Researcher: The target is a YrhA family protein from an unclassified Brenneria, possibly a single domain of it: MTEIEAVVIMINRLADQLDYQKNPGYLGLLPYYDFGRKIAIDQPHFWREYGAFVRLTDGFAIDGTRIFGIESDEESSEYNRLKDNNDWLTLVPDLYDERMDGLIVIGEDGTDTFVYDTVSQRFEHA

The starting nanobody, numbered sequentially along its chain, is: QVQLVETGGGLVQPGGSLRLSCTASGFTFSPPLATWYRQAPGKQRELVAVILRFLGFTNYTDSVRGRFTISRDNTKNMVYLQMNSLKPEDTAVYYCNVYKNESWGQGTQVTVSS

Predicted complex (target, then binder):
């Protein structure tokens, strides 16, 4: 069982327990965003794993925990999209700092930020 | 678009301190970033400080680094700017804003004068 499949099983269990309606899967082409911050555009391991997740559910936000999706909050101001949570440095380039280099922010809970570290090729809590 | 209200400005002598507050509403989760800008008369609005929601990351323009501290309270959707060792060149109207919000609040006037 892959790490992503285990996460989806846990999400489905939580959704059932909380009577939460899970987001439908994202059916479009994977966008292969240019995240900047010394992150190569192709990132095949990230898009294979994260892509599999969004095919099953286009992000989720349950009980203060969330994983960003591709189109999941298109009509709301909940800031639940992967792009919106990773493109901030294009808005404040004069205050760029290398501490976020190589990191894709994929979600959070009340305590931790969930990231993919493109250097180590690992999903991590930070 | 979110609504922003800045408070906490005032008149202070050089070397003094002020704490600015920014109330932001219109969202379920806090935005990925919040900023403070300032605008002196006849000048363009300039970025002062940024705070990211993630990893506690903050950054500052050079002229205020070490004197100003941006912070946030996620439970109240509040953003703060603690301003210490104030100088006459810090005199400006201060504005906060958040990720991709195109509307501005009224701002809060900070005046540093003898």
């Amino acid at each position: 069982m892959t790490e992503i499949e285990a996460v989806v099983i846990m999400i489905n269990r939580l959704a059932d327990q909380l009577d939460y309606q899970k987001n439908p899967g994202y059916l479009g082409l994977l966008p292969y965003y240019d995240f900047g911050r010394k992150i190569a555009i192709d990132q095949p391991h990230f898009w294979r794993e994260y892509g599999a997740f969004v095919r099953l559910t286009d992000g989720f936000a349950i009980d203060g925990t969330r994983i960003f999706g591709i189109e999941s909050d298109e009509e709301s101001s909940e800031y639940n999209r992967l792009k919106d949570n990773n493109d901030w440095l294009t808005l404040v380039p004069d205050l760029y700092d290398e501490r976020m280099d190589g990191l894709i922010v994929i979600g959070e809970d009340g305590t931790d930020t969930f990231v993919y570290d493109t250097v180590s090729q690992r999903f991590e809590h930070a | 678009q979110v609504q922003l209200v800045e408070t906490g400005g005032g008149l202070v002598q050089p070397g003094g301190s002020l704490r600015l507050s920014c109330t932001a509403s219109g969202f379920t989760f806090s935005p990925p970033l919040a900023t403070w800008y300032r605008q002196a008369p006849g000048k363009q609005r300039e970025l002062v400080a940024v705070i990211l929601r993630f990893l506690g990351f903050t950054n500052y323009t050079d002229s205020v680094r070490g004197r100003f501290t941006i912070s946030r309270d996620n439970t109240k959707n509040m953003v703060y700017l603690q301003m210490n060792s104030l100088k006459p060149e810090d005199t400006a109207v201060y504005y906060c804003n958040v990720y991709k919000n195109e509307s501005w609040g009224q701002g809060t006037q900070v005046t540093v004068s003898s």

Modeller: All structures and outcomes here are computed predictions, with no affinity measured.

Researcher: In the binder's CDR2, F54 rests against target F68, N85, V105 and T113. Is F54P a predicted upgrade or downgrade?

Modeller: Neither; a sideways move, so F54 stays. Proline keeps target V105 and adds M100, suggesting that the aromatic ring is dispensable.

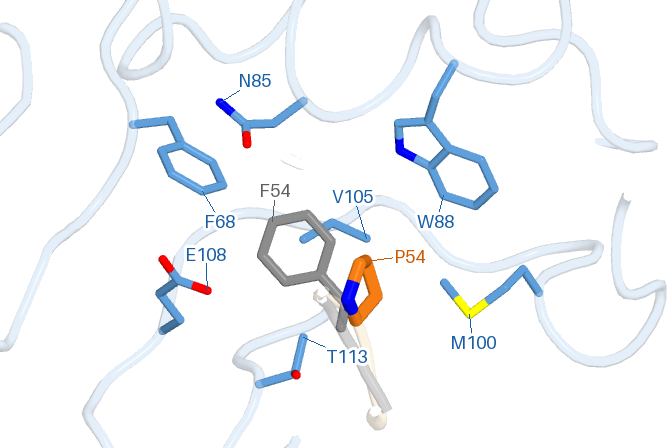
F54P, with the old side chain gray, the new one orange and target residues, including F68, M100 and V105, blue. The close-ups each come from a single predicted structure, whose polar contacts are dashed; the text follows the consensus of the predictions, so the two can differ.

Researcher: CDR2's L52 lies against target W88. What is the expected effect of L52R?

Modeller: It is expected to diminish binding. No reliable pose emerges, but a long, charged side chain may suit this hydrophobic spot poorly.

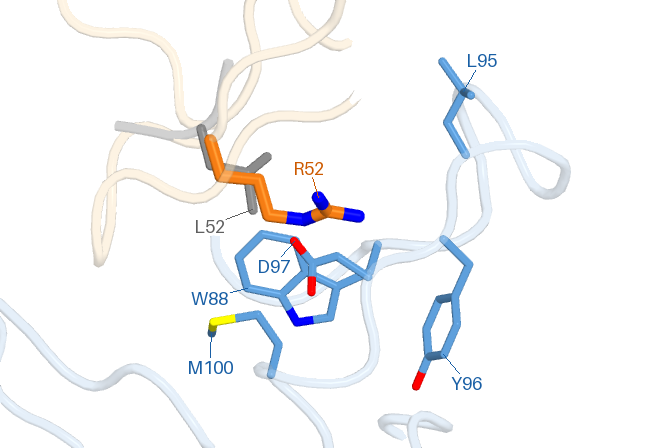
L52R with target W88, L95 and M100.

Researcher: CDR1's S30 grazes target R66 and Y79. Is the S30N variant predicted to bind less well?

Modeller: No, better, and it becomes the working design. Asparagine only brushes target Y79 and E108. Binder L33 and V50 gain target V92, while binder K100 loses its salt bridge to D84. These mixed changes don't explain the gain.

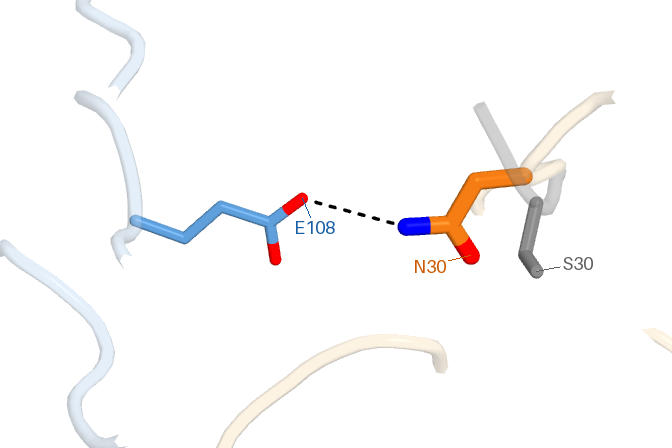
S30N with target E108.

Researcher: How does L52S, at the leucine against target W88, change predicted affinity?

Modeller: It lowers it sharply. Serine hardly reaches W88, and binder T58 loses its backbone hydrogen bond to target R99. Leucine's nonpolar bulk probably helps seat the loop.

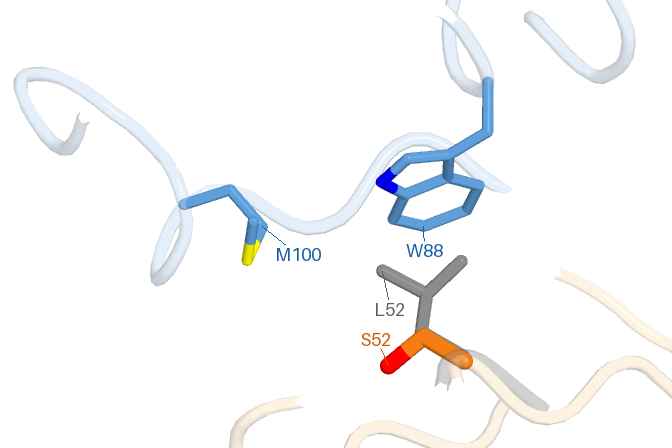
L52S with target W88 and M100.

Researcher: CDR1's P32 sits against target Y79 and N85. Is P32D an upgrade or a downgrade?

Modeller: A large predicted downgrade, with no dependable pose. Replacing proline may loosen the loop and sacrifice its packing.

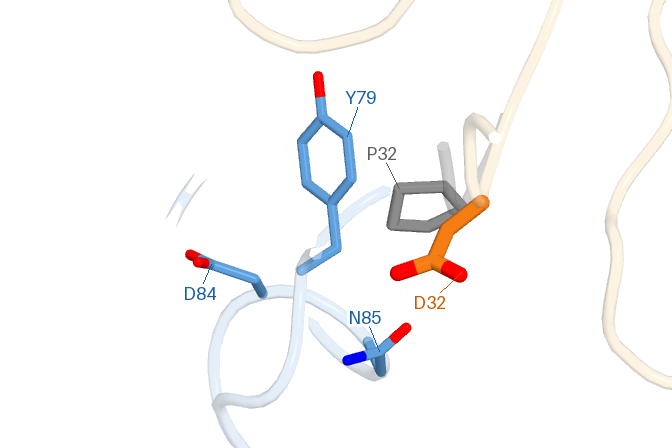
P32D laid onto the earlier design's pose, with target Y79, D84 and N85.

Researcher: CDR2's T58 hydrogen-bonds through its backbone to target R99. What should T58V do to binding?

Modeller: Essentially no effect is expected, so threonine stays. The bond survives, and the similarly sized valine suggests that the hydroxyl is unnecessary.

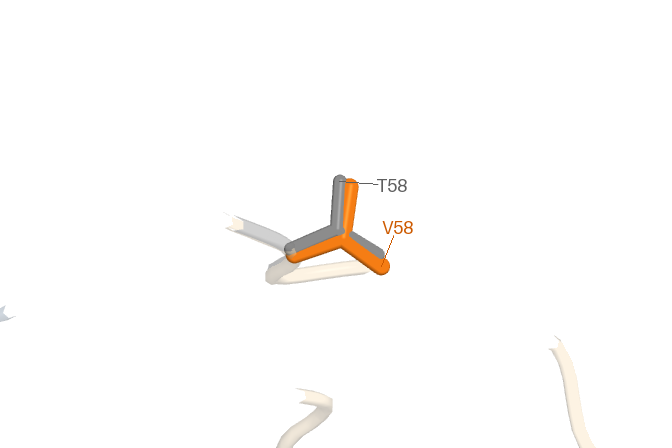
T58V, with no target residue close enough to draw.

Researcher: Does P32Q, replacing the proline against target Y79 and N85, bind less well?

Modeller: Yes, far less well in the prediction, again without a trustworthy pose. Glutamine is neutral, so the loss of proline's shape and rigidity explains both substitutions better than charge does.

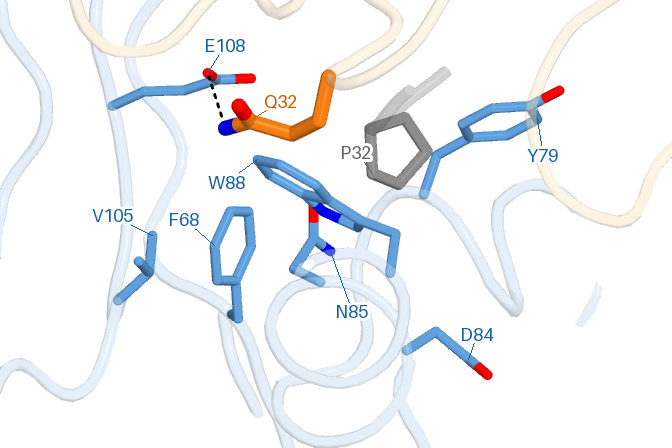
P32Q with target Y79, N85 and W88.

Researcher: CDR2's N59 touches target L95 and hydrogen-bonds to its backbone. How does N59K change affinity?

Modeller: The prediction lowers it. Lysine lies against target D94 and L95 but forms neither that bond nor a salt bridge. Binder framework residue L47 also loses target V92 and L95. The shorter amide probably fits this loop better.

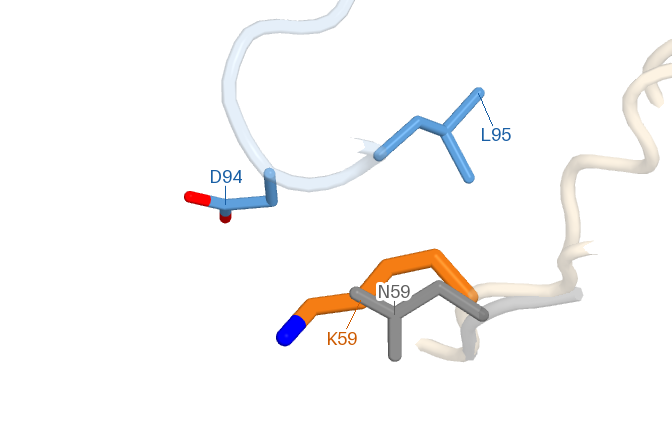
N59K with target D94 and L95, the old binder laid onto the new pose.

Researcher: CDR2's V50 meets target V92 and L95, while binder F54 meets F68, N85, V105 and T113. Is V50F+F54A an upgrade or a downgrade?

Modeller: A predicted upgrade, and both substitutions enter the working design. F50 retains V92 and L95, while A54 keeps only V105. Fuller packing at 50 or less crowding at 54 could help, but neither can be credited separately.

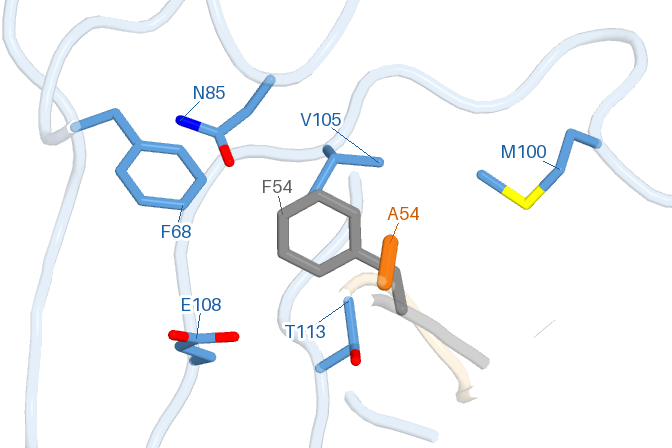
F54A, from V50F+F54A, with target F68, V105 and T113.

Researcher: CDR2's F57 leans on target R99 and M100. What is expected of F57G?

Modeller: Greatly diminished binding. Glycine scarcely touches target D97 and R99. It probably leaves this surface uncovered and makes the loop more flexible.

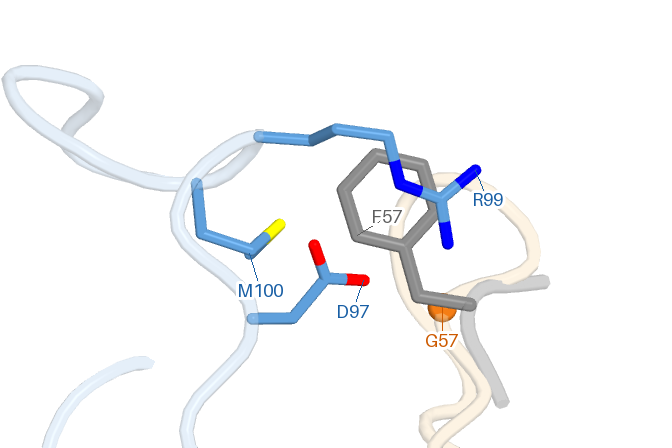
F57G with target D97, R99 and M100.

Researcher: Does T58I, where the binder's backbone bonds to target R99, bind less well?

Modeller: Yes, less well in the model. The bond persists, so the contacts don't explain the loss. Valine was tolerated in an earlier background, and isoleucine's extra bulk may be awkward.

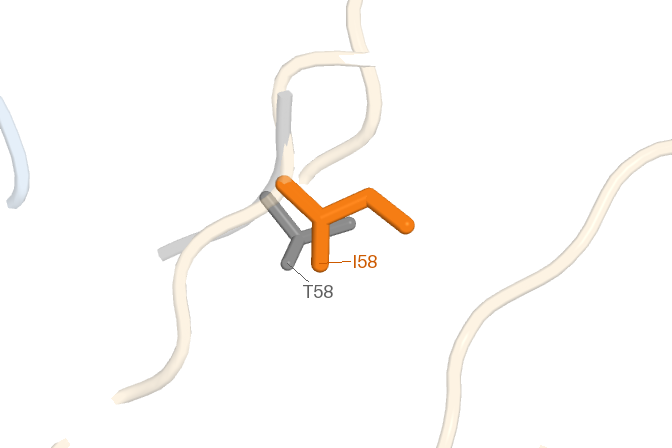
T58I, with no target residue within drawing range.

Researcher: CDR1's L33 nestles against target W88, L91 and V92. How does L33I change affinity?

Modeller: It probably leaves it unchanged, so leucine stays. Isoleucine gives up L91 but keeps W88 and V92, apparently enough hydrophobic contact for this helix and the adjoining loop.

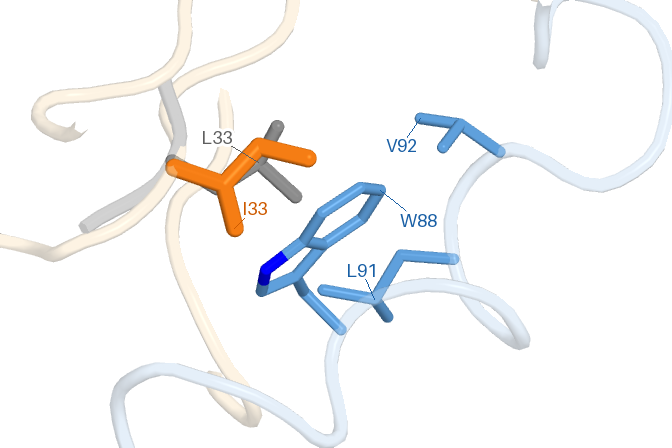
L33I with target W88, L91 and V92.

Researcher: CDR1's F29 now touches target S77. Is F29S an upgrade or a downgrade?

Modeller: Neither, by prediction, and F29 remains. Serine hydrogen-bonds to the backbone of S77 and touches target E78 and Y79. Polar contact seems to serve as well as a ring beside this loop.

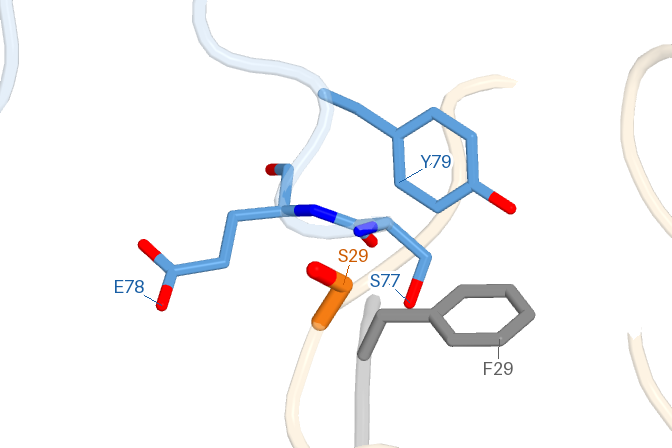
F29S with target S77, E78 and Y79.

Researcher: Binder F50 covers target V92 and L95. What is the expected effect of F50L?

Modeller: No real effect on binding is expected, so phenylalanine stays. Leucine reaches both residues, suggesting that hydrophobicity matters more than aromaticity.

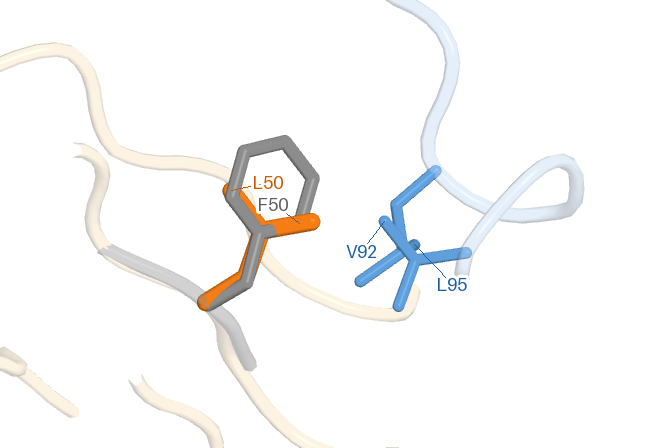
F50L with target V92 and L95.

Researcher: Does F50H, facing the same target V92 and L95, bind less well?

Modeller: Yes, it is predicted to. Histidine keeps L95 but loses V92. Its polar ring is probably a poorer partner for these aliphatic side chains.

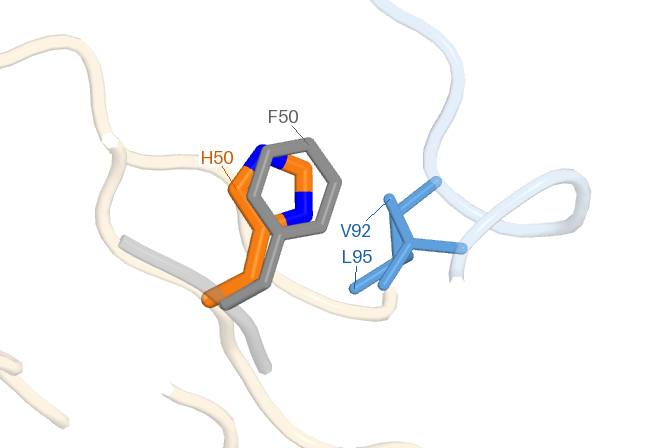
F50H with target V92 and L95.

Researcher: CDR2's L55 contacts target M100, T113 and A126, with a backbone hydrogen bond to T113. How does L55F change affinity?

Modeller: It probably raises it, and F55 joins the working design. The ring adds target V115 while the earlier contacts and bond persist. It likely covers this largely nonpolar strand surface more fully.

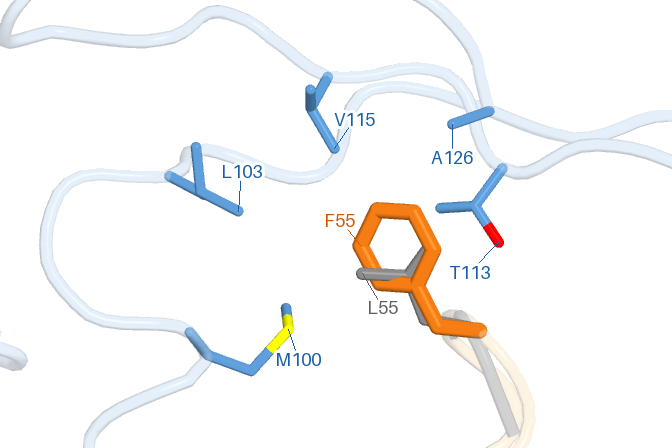
L55F with target M100, T113, V115 and A126.

Researcher: Binder L52 still rests on target W88. Is L52Y an upgrade or a downgrade?

Modeller: A predicted downgrade. Tyrosine keeps W88, adds target D97 and M100, and hydrogen-bonds to the backbone of L95. However, binder L33 loses target L91 and V92, and binder L47 loses V92. The ring may displace its neighbours. Together with arginine and serine, this points to a site suited to a medium-sized hydrophobe.

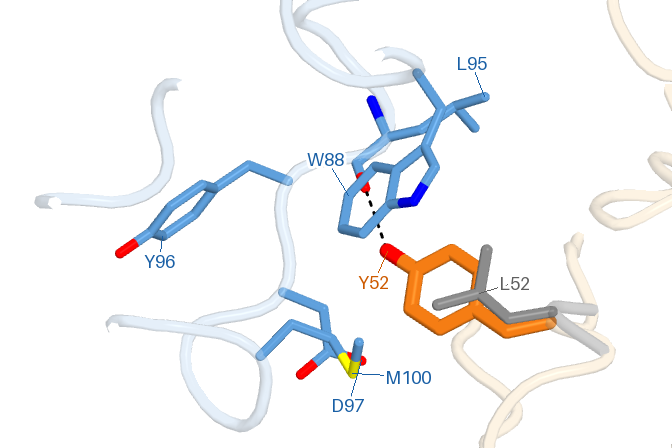
L52Y with target W88, L95, D97 and M100.

Researcher: What is expected of F57I, at the ring lying on target R99 and M100?

Modeller: It is expected to enhance binding and is carried forward. Isoleucine keeps both contacts and adds target D97. Binder L33 shifts from target W88, L91 and V92 to L95, which binder T35 also reaches. Given the glycine result, this position seems to need nonpolar bulk, with a compact, branched shape fitting better than a ring.

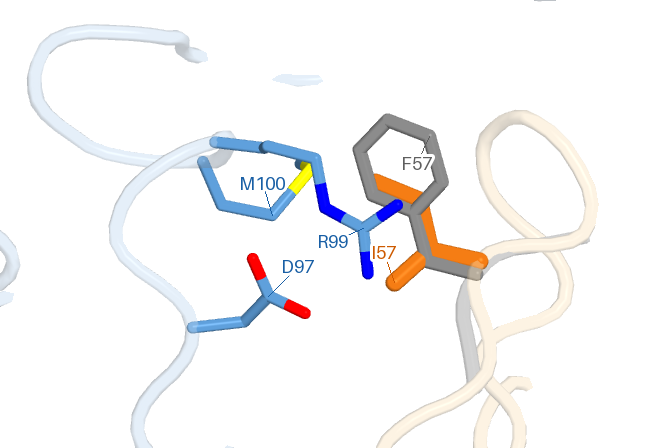
F57I with target D97, R99 and M100.

Researcher: CDR2's R53 forms a salt bridge with target E108 and hydrogen-bonds to N85 and the backbone of E78, though it lies near the target's positive R66. Does R53V bind less well?

Modeller: Yes, according to the prediction, so arginine stays. Valine merely skims target E108 and T113. Binder N30 also loses its backbone bond with target S77, and binder Y99 loses target Y79 and its bond to D84. Arginine's polar network apparently outweighs any repulsion from R66.

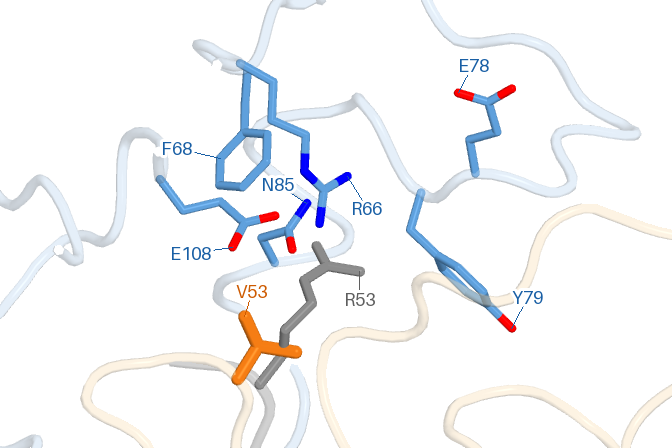
R53V with target R66, E78, N85 and E108.

Researcher: Which design is best overall?

Modeller: The one carrying S30N+V50F+F54A+L55F+F57I. It has a confidently modelled interface and is predicted to bind far better than the start: QVQLVETGGGLVQPGGSLRLSCTASGFTFNPPLATWYRQAPGKQRELVAFILRAFGITNYTDSVRGRFTISRDNTKNMVYLQMNSLKPEDTAVYYCNVYKNESWGQGTQVTVSS

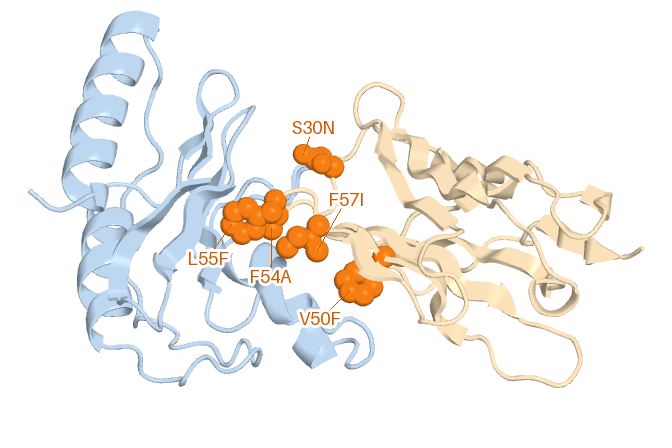
The final complex, with the target pale blue, the binder pale orange and side chains differing from the start as orange spheres.

Researcher: What does this target want from a binder?

Modeller: The predictions favor well-fitted hydrophobic side chains in CDR2. That means phenylalanine or leucine at 50 against target L95, leucine at 52 against W88, phenylalanine at 55 over M100, T113 and V115, and isoleucine at 57 along D97, R99 and M100. Position 54 can be small, and binder positions 29 and 33 tolerate some change.

Around this core, they favor binder P32 against target Y79, binder R53 paired with target E108, and asparagine at 30 and 59. CDR3's Y99 and K100 meet the target helix around D84 and L91, though no variant tests them.

They disfavor replacing P32 with aspartate or glutamine, stripping bulk from 52 or 57, putting arginine or tyrosine at 52, and removing the arginine at 53. Histidine at 50, isoleucine at 58 and lysine at 59 also fare worse in the models.